Researcher: The target is a CSD domain-containing protein from Candidatus Lokiarchaeota: MVLKVVKGTVKWFNSRKGFGFINSEEGNDVFVHYTALSGGEDEYLTLNENDKVEFDVTEGQKGPQASNVVVTEKAPPQFGSYNHGGGGGGGRRNRY

The starting design is a 63-residue minibinder: SNPSESEASPTVRMIARYMMDAVREMKRKGDREILRTIRNNARRFAEAGYPFVFADVMRLLNQ

This is the structural model for those sequences.
């Protein structure tokens, strides 16, 4: 039995609106909304470009989108921030 | 007929609205790669049974 876990890398994510796209290892870009993140109870979670994720793809009632998204490896905060040289430097959280 | 279009869930309609917002943003920025990603995703949703909900996304992409 296959758990239907797909691996991917966040291609783009709009943190203000809470949606974006994941480039899946299966070759398709997949829509993701922040409500699909399954680990949000413990801390503020979002997605950042180049985060590595695992997720399911729904194909029925909600259309082909990511669900049960788990961040498996956080990208370092590098996008024009002062943390470039740190490579994930300080607190090691999702970028706010 | 296209009964799936009239039966599109609020979630699917919300996704289409988000894609249209993203198209407007990415056109302003000139980000052709993300625009292509949006187009491919809208096509996948249309193929999944929602061709009219995502037709507006495709129309906006083609402007």

Where does it sit?

Modeller: Its helices cover the target's aromatic strand residues Trp12, Phe19, Phe21, Phe31 and His33. Around them lie Lys11, Lys17, Asp29 and the loop from Gly60 to Gln65. The structures are computed, and each swap's effect is inferred from the predicted interface, not measured.

Researcher: The first trial is R44Q. Binder Arg44, in helix 2, rests against target Asn28.

Modeller: Predicted binding is far weaker, and the variant cannot be placed reliably. Arginine's reach, or its charge near target Asp29, may matter.

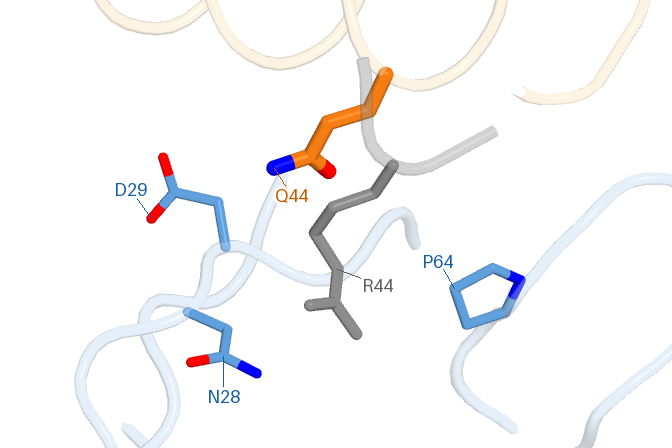
R44Q near target Asn28, Asp29 and Pro64, with the old side chain gray, the new one orange and target residues blue. Throughout, dashed lines are the polar contacts of just the one model drawn; the description keeps to bonds found in a majority of the models.

Researcher: What about A22S? Binder Ala22, in helix 1, nestles against target Trp12 and Phe19.

Modeller: It ranks far lower, with an uncertain pose. A hydroxyl probably costs too much to bury against those rings.

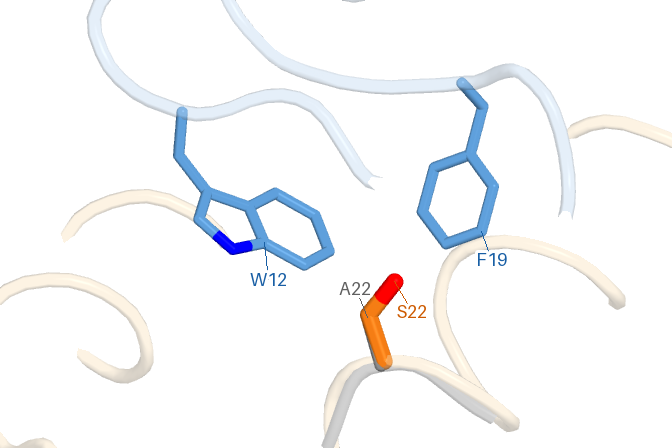
A22S overlaid on the earlier pose, beside target Trp12 and Phe19.

Researcher: And Y18F with Y50V? Binder Tyr18, in helix 1, touches target Phe19, Phe31 and His33, while loop residue Tyr50 hydrogen-bonds to the target's Gly60 backbone.

Modeller: The pair is a poorer predicted binder, with no dependable pose. Both hydroxyls go at once, so neither swap can be singled out.

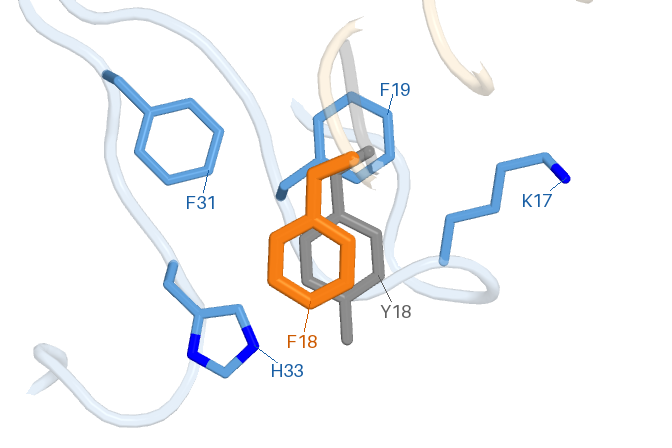
Y18F among target Lys17, Phe19, Phe31 and His33.

Researcher: Y18L alone replaces that same ring against target Phe19, Phe31 and His33.

Modeller: It ranks higher and becomes the current lead. Leu18 keeps the Phe19 contact, though binder Asn41 loses its hydrogen bond to the target's Phe31 backbone. A compact hydrophobic side chain may fit this aromatic surface more easily.

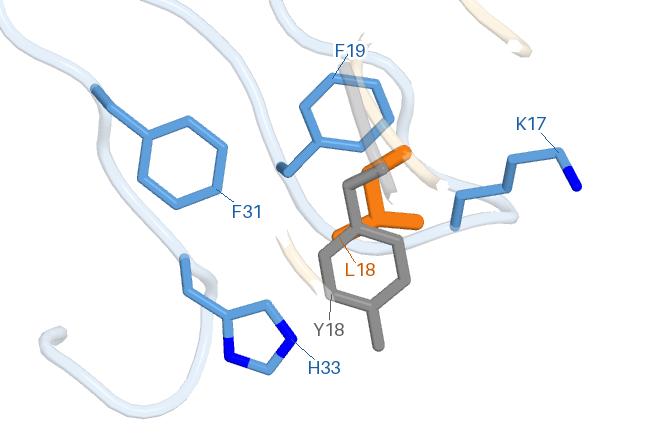
Y18L among target Lys17, Phe19, Phe31 and His33.

Researcher: On that background, I34V with Y50D? Binder Ile34, in helix 2, touches target Lys11 and Trp12. Tyr50 now leans on target Gln61 and bonds to its backbone.

Modeller: This is far inferior by the score. Val34 retains only Trp12 and Asp50 has no lasting partner, although binder Phe45 gains target Phe31. Either shortened side chain could be responsible.

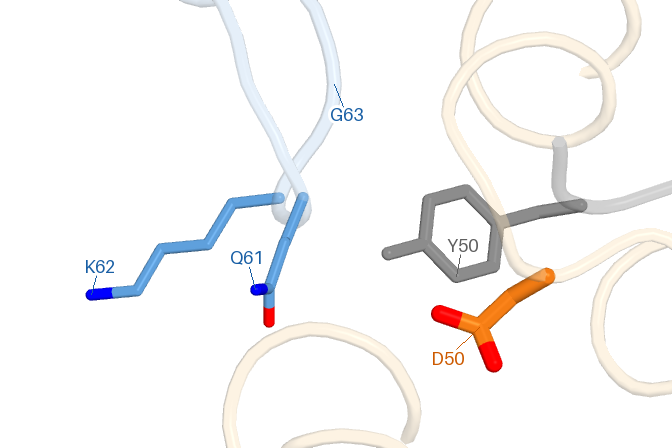
Y50D near target Gln61, Lys62 and Gly63.

Researcher: Next is T37N. Binder Thr37, in helix 2, hydrogen-bonds to target Lys11 and Asp29 and lies against Phe21.

Modeller: It ranks much worse, and its placement is unclear. Threonine offers a hydroxyl to the charged residues and a methyl to the ring, a combination asparagine probably cannot imitate.

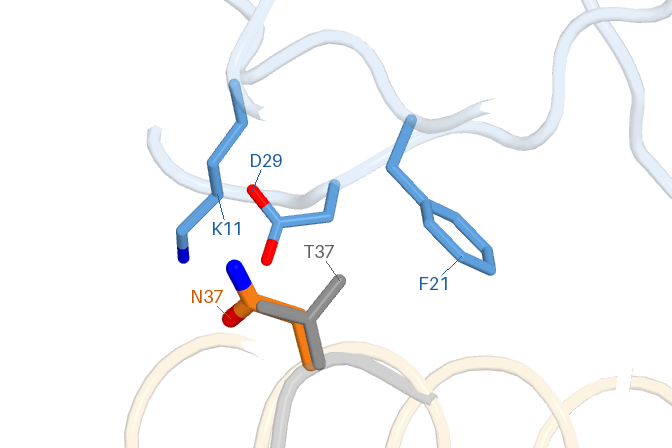
T37N overlaid on the earlier pose, beside target Lys11, Phe21 and Asp29.

Researcher: How does Y50L fare, replacing the tyrosine that holds target Gln61?

Modeller: Predicted binding is much weaker. Leu50 only grazes target Gln61 and Gly63, and binder Met26 loses target Trp12. Tyrosine's length and hydroxyl seem needed to reach the loop backbone, which also fits the valine and aspartate variants.

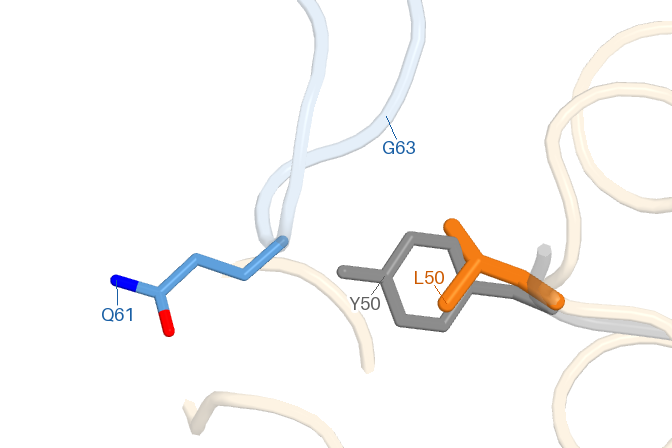
Y50L near target Gln61 and Gly63, with the old binder overlaid on the new pose.

Researcher: E25R reverses a charge in helix 1, where binder Glu25 hydrogen-bonds to target Asn14.

Modeller: The result is a far poorer predicted binder, lacking a trustworthy pose. Arginine probably forfeits that bond and may repel nearby target Lys17.

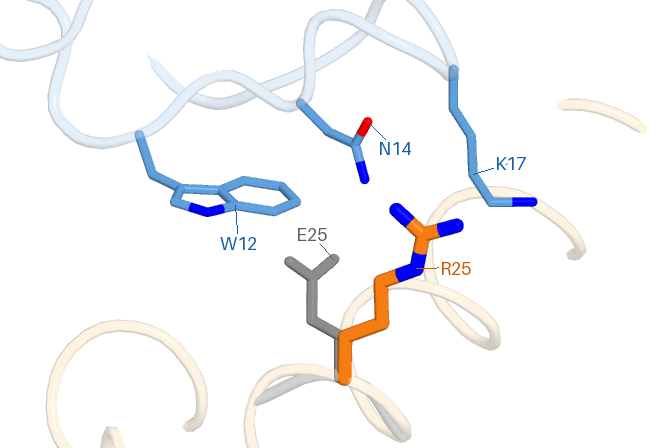
E25R overlaid on the earlier pose, beside target Trp12, Asn14 and Lys17.

Researcher: And S9W? Binder Ser9, in a loop, just brushes target Lys62.

Modeller: The ranking is about level, so the current lead stays. Trp9 reaches target Thr58, Lys62, Gln65 and Ser67, while binder Pro10 gains target His33 and Phe45 gains Phe31. But binder Val12 loses Lys62 and Met14 loses His33, so gains and losses may cancel.

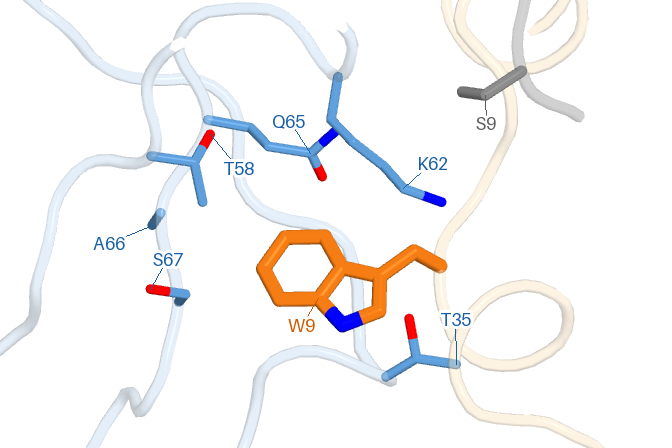
S9W near target Thr58, Lys62, Gln65 and Ser67, with the old binder overlaid on the new pose.

Researcher: E33W replaces binder Glu33, in helix 2, which forms a salt bridge with target Lys11.

Modeller: Predicted binding is essentially unchanged, and the swap is not kept. Trp33 still lies against Lys11, and binder Ser9 and Asn41 regain hydrogen bonds to the target backbone. The salt bridge appears replaceable.

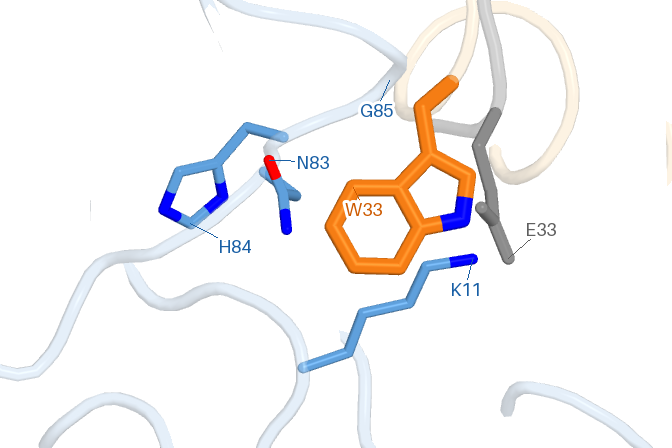
E33W near target Lys11, Asn83, His84 and Gly85.

Researcher: What about T37H, at the threonine between target Lys11, Phe21 and Asp29?

Modeller: It ranks far lower. His37 bonds to Asp29 but loses the Lys11 hydrogen bond and the Phe21 contact, and gains at binder Ser9 and Asn41 do not compensate. As with asparagine, a larger polar group seems unable to do both of threonine's jobs.

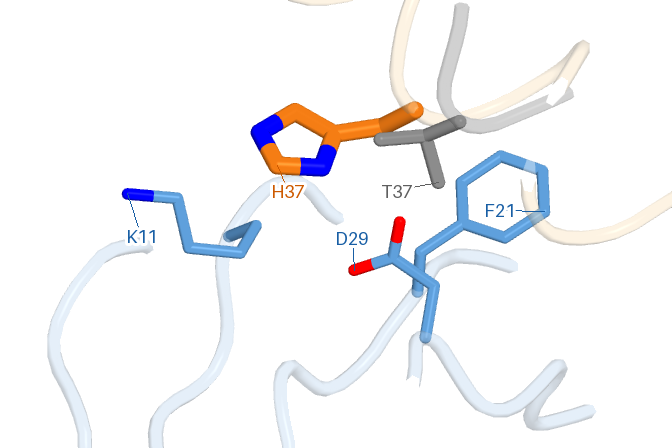
T37H beside target Lys11, Phe21 and Asp29.

Researcher: L18N changes the binder leucine resting on target Phe19.

Modeller: That is greatly inferior by the score, and the pose is doubtful. Asparagine is near leucine in size but polar, so this position likely needs hydrophobic surface as well as fit.

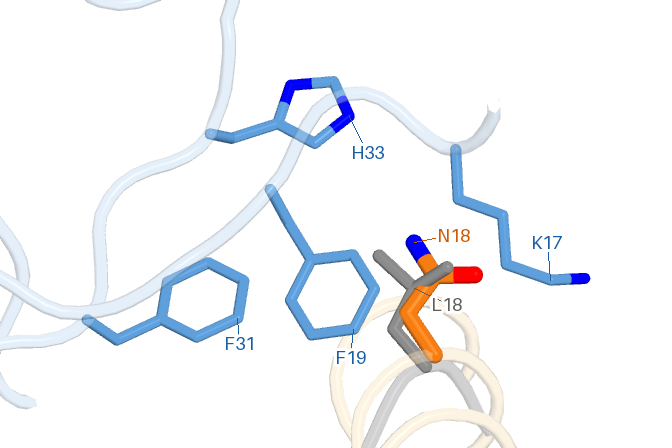
L18N overlaid on the earlier pose, among target Lys17, Phe19, Phe31 and His33.

Researcher: And I34V with N41D? Binder Ile34 touches target Lys11 and Trp12. Asn41, also in helix 2, touches target Phe21 and bonds to the Asp29 backbone.

Modeller: Together they rank far worse, with no clear binding arrangement. Asp41 would put a negative charge near Asp29 and the rings, which looks unfavorable, but Val34 may contribute too.

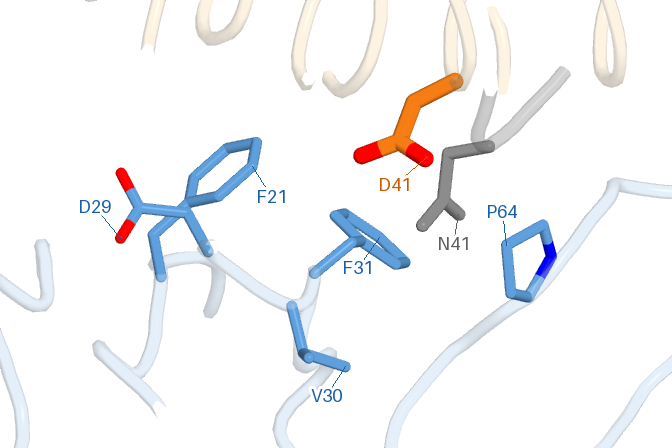
N41D among target Phe21, Asp29, Val30 and Phe31.

Researcher: F45S changes binder Phe45, in helix 2, which covers target Gly63 and Pro64.

Modeller: Predicted binding becomes far weaker and the placement unreliable. Glycine and proline offer a shallow surface suited to a ring, and serine is probably too small to cover it.

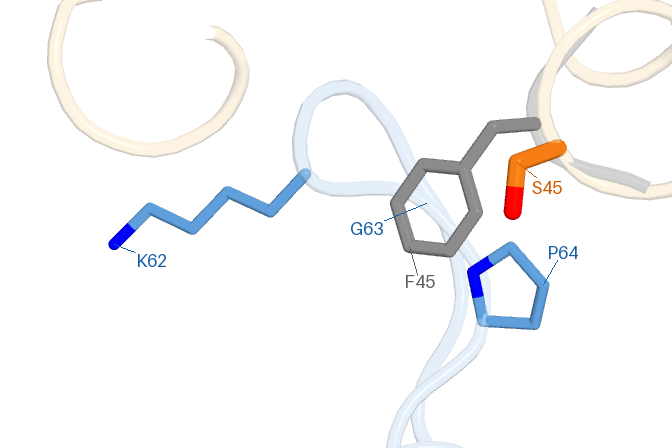
F45S overlaid on the earlier pose, beside target Lys62, Gly63 and Pro64.

Researcher: How about T11E with N41V? Binder Thr11, in helix 1, skims target Lys62 and Gln65, while Asn41 meets Phe21 and the Asp29 backbone.

Modeller: The pair is a better predicted binder and becomes the current lead. Glu11 lies along Lys62 and hydrogen-bonds to Gln65, while Val41 contacts Phe21, Asp29 and Val30. Binder Thr37 loses its bond to Asp29 but sits against Lys11, and Ser9 bonds to the Gln61 backbone. Both the acid near lysine and the nonpolar packing plausibly help, but their shares cannot be separated.

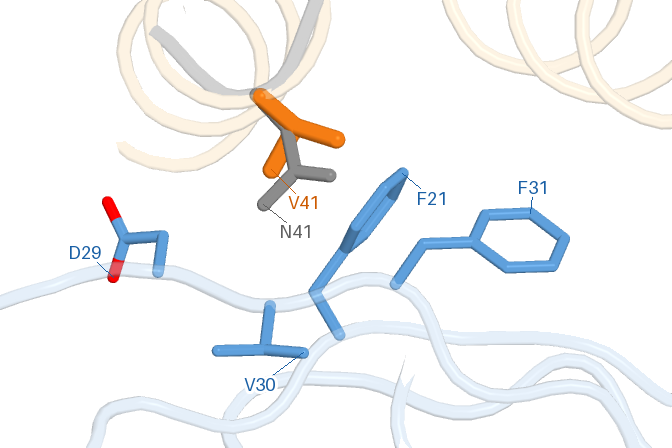
N41V among target Phe21, Asp29, Val30 and Phe31, with the old binder overlaid on the new pose.

Researcher: F45Y adds a hydroxyl to the binder ring over target Gly63 and Pro64.

Modeller: It ranks about the same and is not adopted. Tyr45 keeps those contacts and adds a hydrogen bond to the Pro64 backbone. Given the serine result, the ring seems to be what counts.

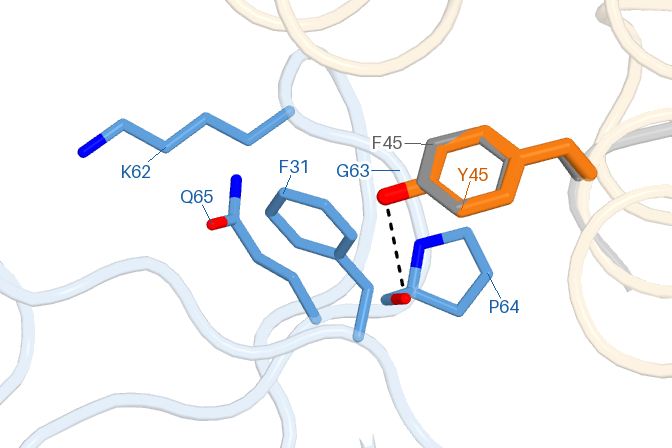
F45Y near target Phe31, Gly63, Pro64 and Gln65.

Researcher: And P3I? Binder Pro3, in the N-terminal loop, has no persistent contact with the target.

Modeller: It is superior by the score and becomes the current lead. Ile3 has no persistent partner either, so contacts do not explain the gain.

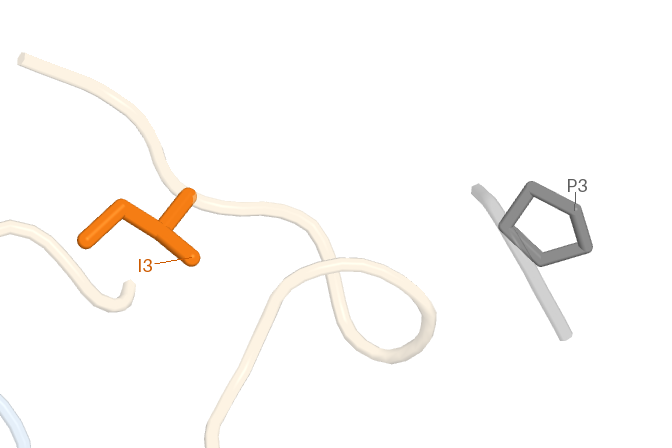
P3I, with the old binder overlaid on the new pose and no target residue close enough to draw.

Researcher: Which design is best overall?

Modeller: The one carrying P3I, T11E, Y18L and N41V. It ranks far higher than the start, and its interface is predicted with confidence: SNISESEASPEVRMIARLMMDAVREMKRKGDREILRTIRNVARRFAEAGYPFVFADVMRLLNQ

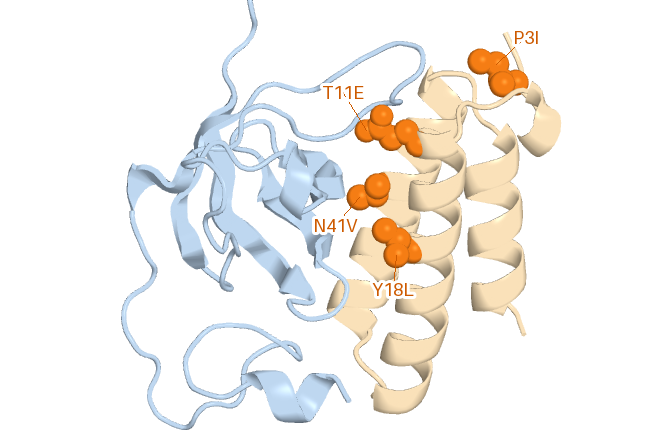
The final complex, with the target pale blue, the binder pale orange and side chains that differ from the start as orange spheres.

Researcher: What does this target want from a binder?

Modeller: The predictions favor nonpolar side chains over its aromatic face: binder Leu18 on target Phe19 and Phe31, and Ala22 against Trp12 and Phe19. Binder Ile15, Met19, Met26, Ile34 and Ile38 complete that surface, though none is tested alone. Val41 over the target's Phe21 and Glu11 by its Lys62 are favored as a pair.

Around that core, they favor binder Thr37 between target Lys11 and Phe21, Glu25 near Asn14, Arg44 by Asn28 and Asp29, an aromatic ring at 45 over Gly63 and Pro64, and Tyr50 reaching the loop backbone. Binder positions 9 and 33 tolerate tryptophan without benefit.

They disfavor small polar residues at binder positions 18, 22 and 45, larger polar ones at 37, a positive charge at 25, and shorter side chains at 44 or 50. Extra contacts alone do not reliably strengthen predicted binding.